Sequence changes in a nanobody against a Rotaria WWE domain-containing protein

The starting design is a nanobody (VHH) that rests its three binding loops, CDR1 to CDR3, on a surface made mostly of strands and loops. Its target is a WWE domain-containing protein from an unclassified Rotaria, possibly represented here by a single domain. All structures and outcomes below are computed by a model, and none is measured in the laboratory.

Target sequence: MSGNPQWFWNASSDPFSKSEPPTWTPYSLADNAKIESAFQKGDTKVQLGNYVIHIRDHMQVNQNDFTRQRPIKRVE

Starting design: QVQLQESGGGLVQAGGSLRLSCAASGRAVSDFAMGWYRQAPGKERELVATIGRGGVIFYADSVRGRFTIARDNAKNTVYLQMNSLNPEDTAVYYCNAKSPNARLPPPEEYWGQGTQVTVSS

Here is the predicted structure of the unmutated complex.
């Protein structure tokens, strides 16, 4: 479908590495719709199972281990 | 390896403030998720605050609004500003550095020796 924004998360082994290239993995259809709906409403966070998406920070955070953080991005 | 040294603990009256410092050597604090934990006598060590490599911060509910974690990469130091202290905050406070490398079990994890905070009524 044309024009649907897609959200991605960085699945690299070290997602903050300066030398490892990012591995942008798309969110599922259902999760992408949740993130996009929250983004359009101006929410700052959305929960996806064991993760919380920090929309303004562009970060996925593991709810059970707050030290596990991964960048996300939106592609229009 | 990273070495962590806490400082800034002490005795303070209820309602007072303290700033804890965690100086790191060997590696940059920006390479780790950094955190503060505390352990009161007879209790389990508990999370107080963390700042991830991505900069997202978490606070335990018991300290939210009173404590602030900050990271200063130029000084290679992490701080915990503690305001509005009450006797329930009395504990040994530990600095923690944790590698976010999810593929290598166990993750790298380092602890400081701890600094005592005592809040009197």
């Amino acid at each position: 479908m044309s024009g649907n924004p897609q959200w991605f998360w960085n699945a690299s082994s070290d997602p903050f590495s300066k030398s490892e290239p990012p591995t942008w993995t798309p969110y599922s259809l259902a999760d992408n719709a949740k993130i996009e709906s929250a983004f359009q409403k101006g929410d700052t966070k959305v929960q996806l199972g064991n993760y919380v998406i920090h929309i303004r920070d562009h970060m996925q955070v593991n709810q059970n281990d707050f030290t596990r953080q991964r960048p996300i991005k939106r592609v229009e | 390896q990273v070495q962590l040294q806490e400082s800034g603990g002490g005795l303070v009256q209820a309602g007072g403030s303290l700033r804890l410092s965690c100086a790191a050597s060997g590696r940059a604090v920006s390479d780790f998720a950094m955190g503060w934990y505390r352990q009161a006598p007879g209790k389990e060590r508990e999370l107080v605050a963390t700042i991830g490599r991505g900069g997202v911060i978490f606070y335990a509910d018991s300290v939210r609004g009173r404590f602030t974690i900050a990271r200063d990469n130029a000084k290679n130091t992490v701080y915990l500003q503690m305001n509005s202290l009450n006797p329930e905050d009395t504990a040994v406070y530990y600095c923690n550095a944790k590698s976010p490398n999810a593929r290598l079990p166990p993750p790298e994890e380092y602890w400081g020796q701890g600094t005592q905070v005592t809040v009197s009524s």

Residues are numbered sequentially along each chain, not by an antibody scheme. In the binder's CDR2, Arg53 forms a salt bridge with target Asp14 and lies against target Phe16. Binder Gly54 and Val56 make backbone hydrogen bonds to target Gln69, and Val56 also nestles among target His54, Asp57, Met59 and Val61. Binder Phe58 meets target Phe66, and Ala33 of CDR1 meets target Thr67. In CDR3, Lys98 pairs with target Asp65 and Arg103 rests on target Ser13. Each round modifies the best design so far, the incumbent, and is compared with it.

Round 1. Gly54→Ile changes the CDR2 residue whose backbone bonds to target Gln69. Predicted binding is reduced, and the change is dropped. The model no longer places the binder with confidence. A branched side chain may crowd the target or restrict a backbone shape that glycine adopts easily.

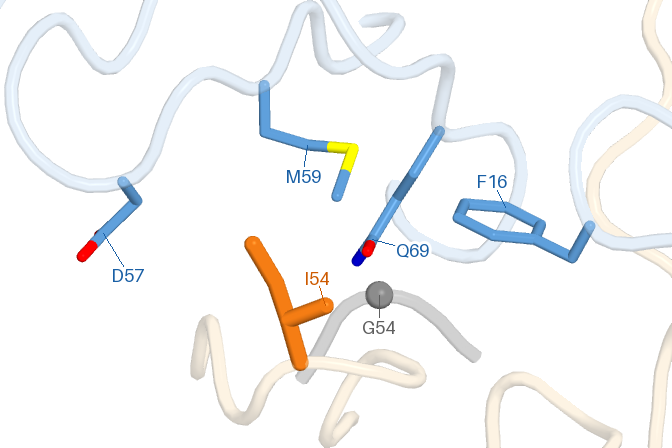
Gly54→Ile is shown with the old residue in gray, the new side chain in orange, and target Phe16, Asp57, Met59 and Gln69 in blue. Dashes in these pictures mark polar contacts in a single prediction; the discussion ignores those that don't recur across predictions.

Round 2. Arg103→His shortens the CDR3 side chain that rests on target Ser13. The change is predicted to be neutral, so the incumbent stands. Histidine keeps the Ser13 contact, which suggests that neither arginine's reach nor its full positive charge is needed here.

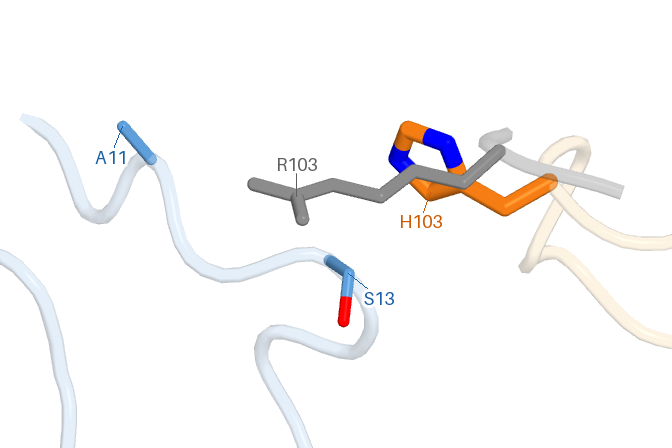
Arg103→His is shown beside target Ala11 and Ser13.

Round 3. Arg103→Ser puts a small polar residue at the same contact with target Ser13. Predicted binding is essentially unchanged, and arginine stays. The variant has no reliable pose from which to read contacts, but the outcome again points to a tolerant position.

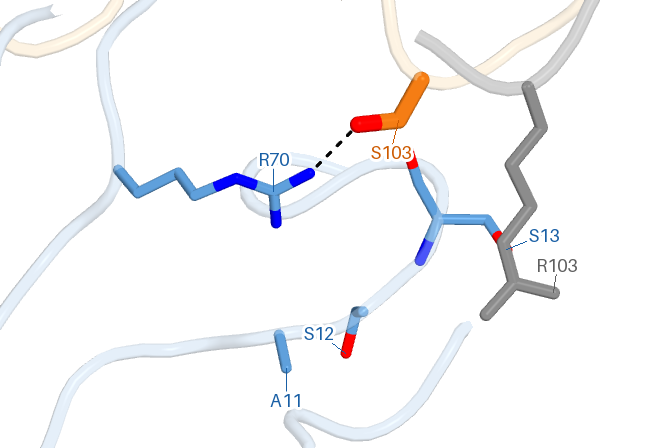
Arg103→Ser appears with target Ala11, Ser12, Ser13 and Arg70.

Round 4. Gly54→Val adds a compact hydrophobic side chain where the binder's backbone bonds to target Gln69. This is predicted to be deleterious and is not kept. The binder's placement becomes uncertain. Valine, like isoleucine, branches next to the backbone and may strain the loop in the same way.

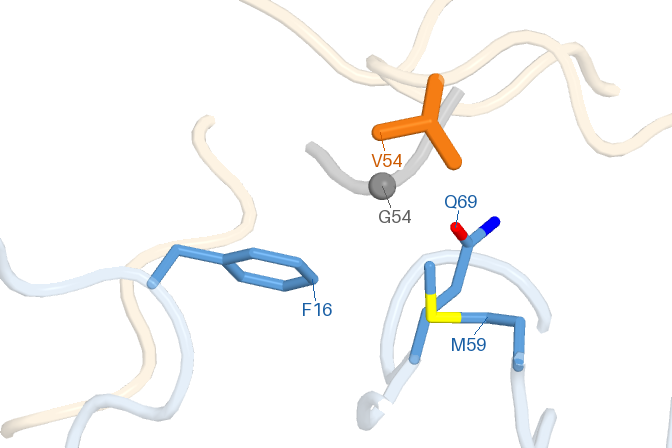
Gly54→Val is drawn with target Phe16, Met59 and Gln69.

Round 5. Gly54→Tyr/Gly55→Ala replaces adjacent CDR2 glycines, the first bonded to target Gln69 and the second only grazing it. By the model, the variant is less likely to bind, and it is set aside. No dependable complex emerges. Added bulk or lost flexibility could be responsible, though the two changes cannot be separated.

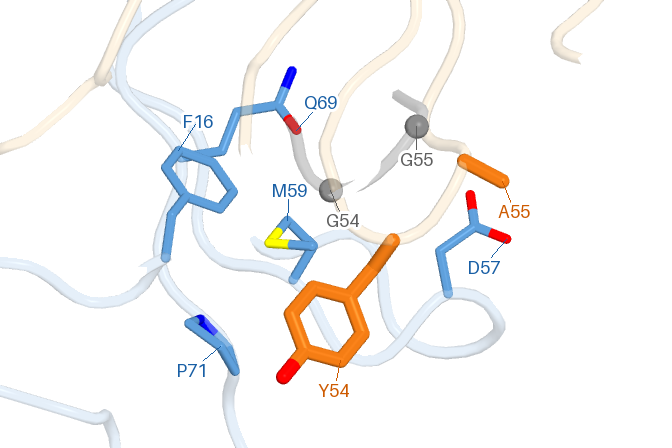
Gly54→Tyr/Gly55→Ala is shown with target Phe16, Asp57, Met59, Gln69 and Pro71.

Round 6. Lys98→Tyr/Ala102→Trp brings aromatic rings into CDR3, where lysine forms a salt bridge with target Asp65 and alanine brushes target Ser13. The pair is predicted to be harmless but offers no gain, leaving the incumbent in place. Tyr98 lies against target Thr67, Trp102 spreads over target Ser13, Asp14, Pro15 and Arg68, and binder Phe58 reaches target His54. The added packing may simply offset the lost salt bridge.

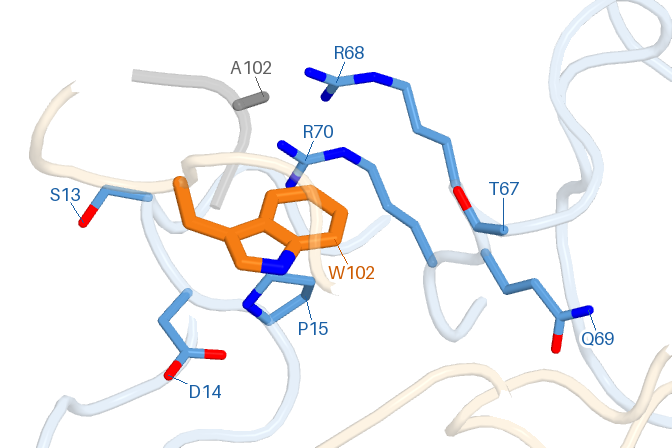
Ala102→Trp is shown among target residues including Ser13, Asp14, Pro15 and Arg68.

Round 7. Arg53→Tyr/Gly55→Asn alters the arginine that engages target Asp14 and Phe16, along with the glycine that skims target Gln69. The combination is predicted to be harmful and is discarded. Its pose is unresolved. Tyrosine could in principle pack against Phe16 but cannot form a salt bridge with Asp14, so lost charge pairing is a plausible cause, as is the loss of glycine.

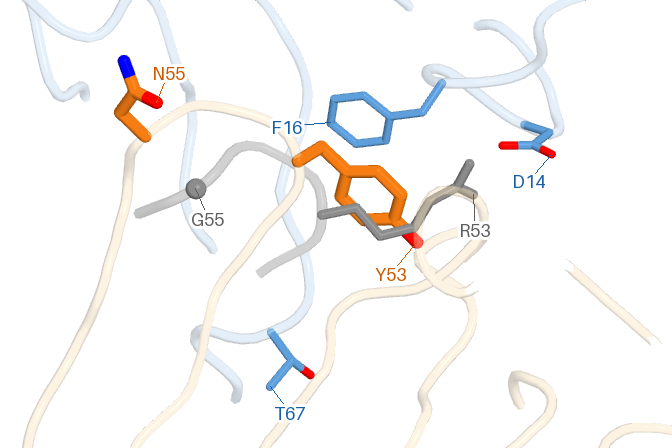
Arg53→Tyr/Gly55→Asn appears with target Asp14, Phe16 and Thr67.

Round 8. Arg53→Gln/Gly54→Arg moves the positive charge from the partner of target Asp14 to the residue bonded to target Gln69. Predicted binding is reduced, so neither change is retained. The model cannot settle on a pose. A neighboring arginine apparently does not make up for the combined loss of binder Arg53 and Gly54.

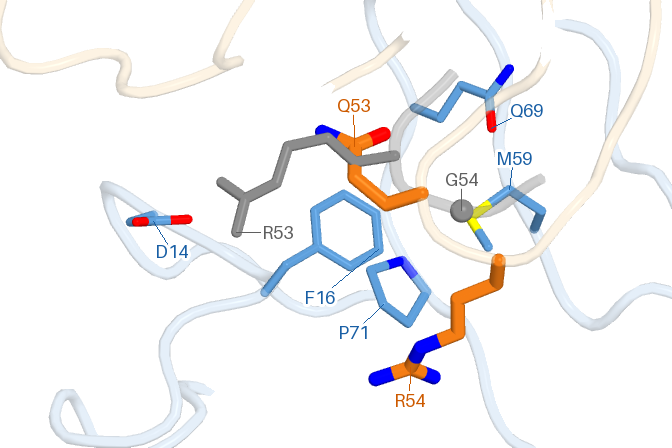
Arg53→Gln/Gly54→Arg is drawn with target Asp14, Phe16, Met59, Gln69 and Pro71.

Round 9. Gly54→Ala/Val56→Phe enlarges both residues whose backbones bond to target Gln69, including the valine seated by target Met59 and Val61. The model rates this variant less likely to bind, and the incumbent holds. Its contacts cannot be assigned reliably. Even a methyl group may be unwelcome at binder position 54, although the phenylalanine could also contribute.

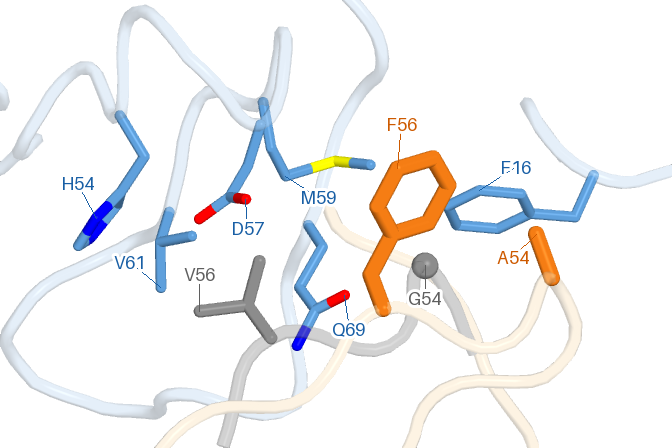
Gly54→Ala/Val56→Phe is shown with target Phe16, His54, Asp57, Met59, Val61 and Gln69.

Round 10. Ala33→His/Val56→Phe combines the same replacement of valine with a change to the CDR1 alanine that touches target Thr67. The result is predicted to be neutral and is not adopted. The pose is again uncertain. Because Phe56 is tolerated in this pairing, Ala54 becomes the likelier cause of the loss in round 9, unless His33 compensates here.

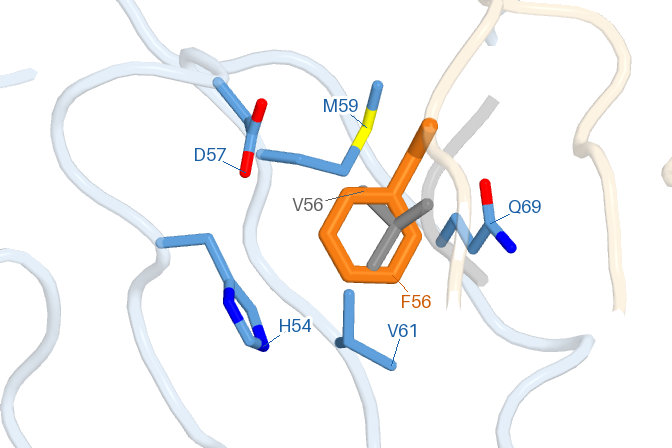
Val56→Phe appears with target His54, Asp57, Met59, Val61 and Gln69.

Round 11. Val56→Ser/Pro100→Gly shrinks the valine on the target's Met59 and Val61 patch and replaces a CDR3 proline in marginal contact with target Thr67. These changes are predicted to be deleterious and are dropped. No trustworthy pose results. Serine probably covers the partly hydrophobic patch poorly, while glycine may loosen CDR3, and either could explain the loss.

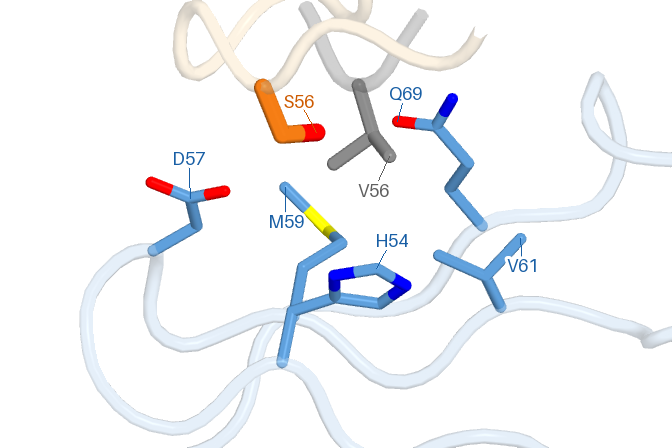
Val56→Ser is drawn with target His54, Asp57, Met59, Val61 and Gln69.

Round 12. Val56→Ile/Pro100→His enlarges the same residues, the valine beside target Met59 and Val61 and the proline at the edge of target Thr67. Predicted binding is greatly improved, and this design becomes the incumbent. Ile56 keeps valine's packing partners and its backbone bond to target Gln69. His100 both packs against and hydrogen-bonds to target Thr67 and Arg68. Elsewhere, binder Gly55 gains a backbone bond to target Gln69, and binder Ala102 settles onto target Ser13 with a hydrogen bond between their backbones. Isoleucine may fill its patch more fully while histidine anchors CDR3, but their separate contributions are unknown.

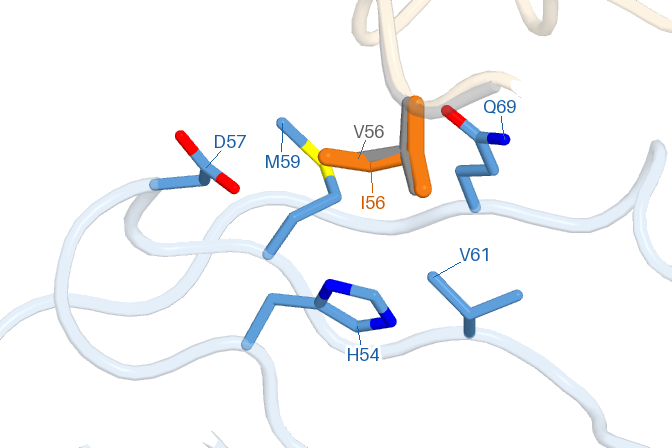
Val56→Ile is shown with target His54, Asp57, Met59, Val61 and Gln69.

Round 13. Lys98→Gln/Ser99→Tyr changes a CDR3 lysine that now only grazes target Asp65 and Thr67, and a serine with no consistent target contact. The pair is predicted to be beneficial, and both changes enter the incumbent. Gln98 lightly touches target Thr67, Tyr99 lies against target Asp14 and hydrogen-bonds to it, and binder Asn101 comes to rest on target Ser13. Tyrosine's ability to carry a hydroxyl farther than serine is a plausible reason, though it is not tested alone.

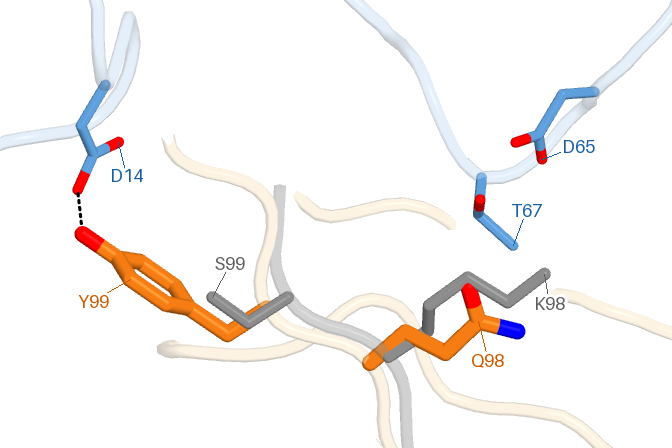
Lys98→Gln/Ser99→Tyr appears with target Asp14, Asp65 and Thr67.

Round 14. Ala33→Gln/Thr50→Ile enlarges the CDR1 alanine on target Thr67 and a CDR2 threonine that skims target Phe66 and Thr67. By the model, the variant is far less likely to bind, and it is rejected. The binder loses its well-defined placement. Both positions face Thr67, so crowding is possible, but the neutral result with His33 in round 10 argues against a simple size limit at position 33.

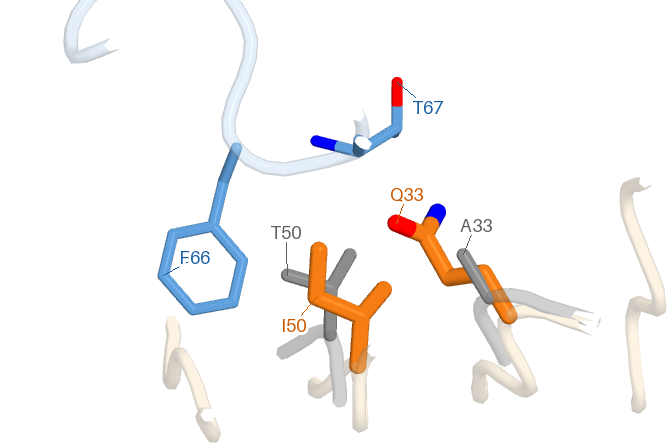
Ala33→Gln/Thr50→Ile is drawn with target Phe66 and Thr67.

Round 15. Pro106→Ser replaces a CDR3 proline that makes no lasting contact with the target. The change is predicted to be helpful and is carried forward. Serine makes no lasting contact either, so its own contacts do not explain the gain. Removing proline's backbone constraint may let the rest of the loop sit more favorably.

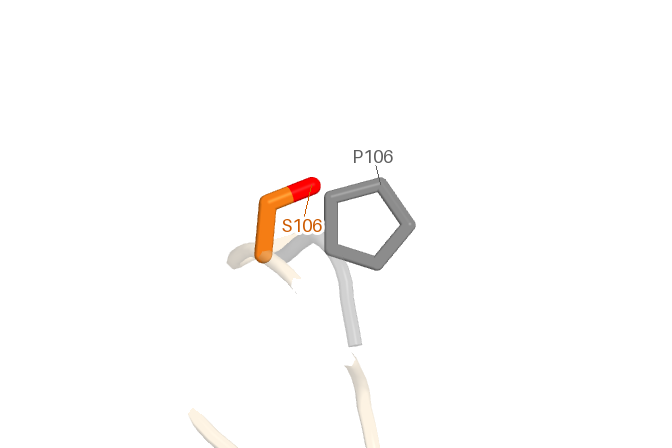
Pro106→Ser is shown with no target residue near enough to be drawn.

Round 16. Arg53→His/Pro107→Ser changes the arginine that pairs with target Asp14 and leans on target Phe16, plus a CDR3 proline just reaching target Arg68. Predicted binding is sharply reduced, and the incumbent stays. His53 keeps the Phe16 contact but not the salt bridge, while Ser107 hydrogen-bonds to Arg68. Binder Asp31 gains a salt bridge with target Lys18, binder Phe58 meets target Val61, and binder Asn101 shifts from target Ser13 to Asp14. Hydrogen bonds that the incumbent makes from Gly55 to target Gln69 and from Gln98 to target Thr67 disappear. The missing Asp14 salt bridge is a likely cause, consistent with rounds 7 and 8, although Arg53 is never changed alone.

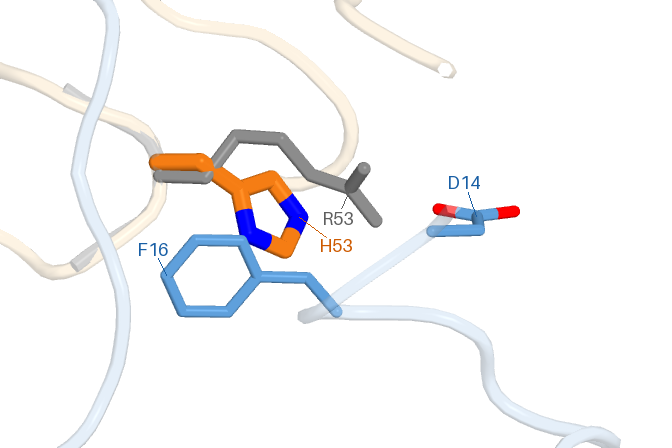
Arg53→His appears with target Asp14 and Phe16.

Round 17. Phe58→Tyr/His100→Trp adds a hydroxyl to the ring on target Phe66 and replaces the histidine that bonds to target Thr67 and packs against Thr67 and Arg68. The pair is predicted to be harmful and is not kept. Tyr58 still meets Phe66, but Trp100 retains only the Arg68 contact. Binder Thr50 and Gln98 also lose their hold on Thr67, and binder Asn101 moves from target Ser13 to Asp14. The larger tryptophan ring may disrupt the fit around Thr67, though a cost from Tyr58 cannot be excluded.

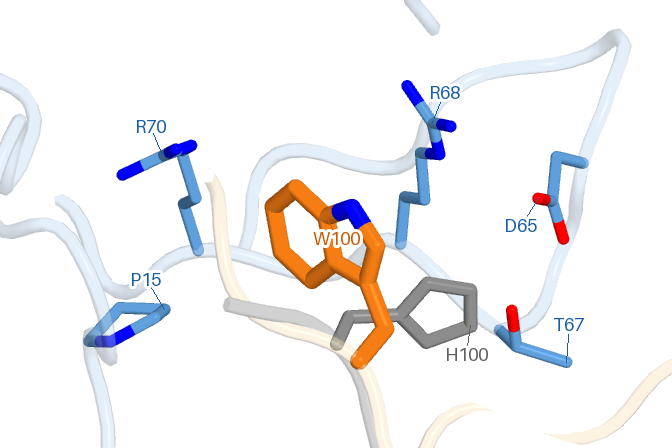
His100→Trp is drawn with target Pro15, Asp65, Thr67, Arg68 and Arg70.

The best design overall is the incumbent from round 15, carrying Val56→Ile/Lys98→Gln/Ser99→Tyr/Pro100→His/Pro106→Ser. By the model, it is far more likely to bind than the starting design, and its interface is predicted with confidence.

Final design: QVQLQESGGGLVQAGGSLRLSCAASGRAVSDFAMGWYRQAPGKERELVATIGRGGIIFYADSVRGRFTIARDNAKNTVYLQMNSLNPEDTAVYYCNAQYHNARLPSPEEYWGQGTQVTVSS

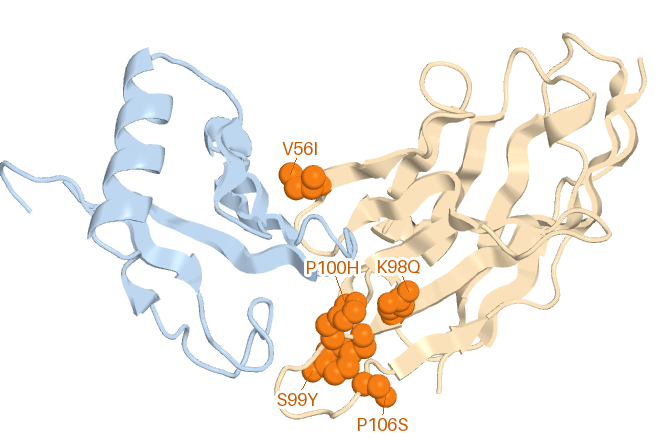
The whole final complex is shown with the target in pale blue, the binder in pale orange, and the side chains that differ from the start as orange spheres.

Against this target, the predictions favor a CDR2 with positively charged Arg53 at target Asp14 and Phe16, and with Gly54 and Gly55 presenting their backbones to target Gln69. They also favor a branched hydrophobic side chain at binder position 56, isoleucine in the best design, on the patch around target Met59 and Val61. Aromatic Phe58 continues the binder's contact onto target Phe66.

In CDR3, the favored side chains can form hydrogen bonds: Tyr99 to target Asp14, and Gln98 and His100 to target Thr67, with the histidine also lying against target Arg68. Binder Ala33 and Thr50 complete the packing around Thr67. Binder residues 101 to 103 cover target Ser13, with position 103 tolerant of change in the starting design, and serine is preferred to proline at position 106, away from the interface.

The predictions argue against replacing binder Gly54. Less directly, because the evidence comes from paired changes, they also disfavor removing Arg53, placing a small polar residue at position 56, enlarging positions 33 and 50 together, or giving up the hydrogen bonds to target Thr67 for a bulkier ring at binder position 100.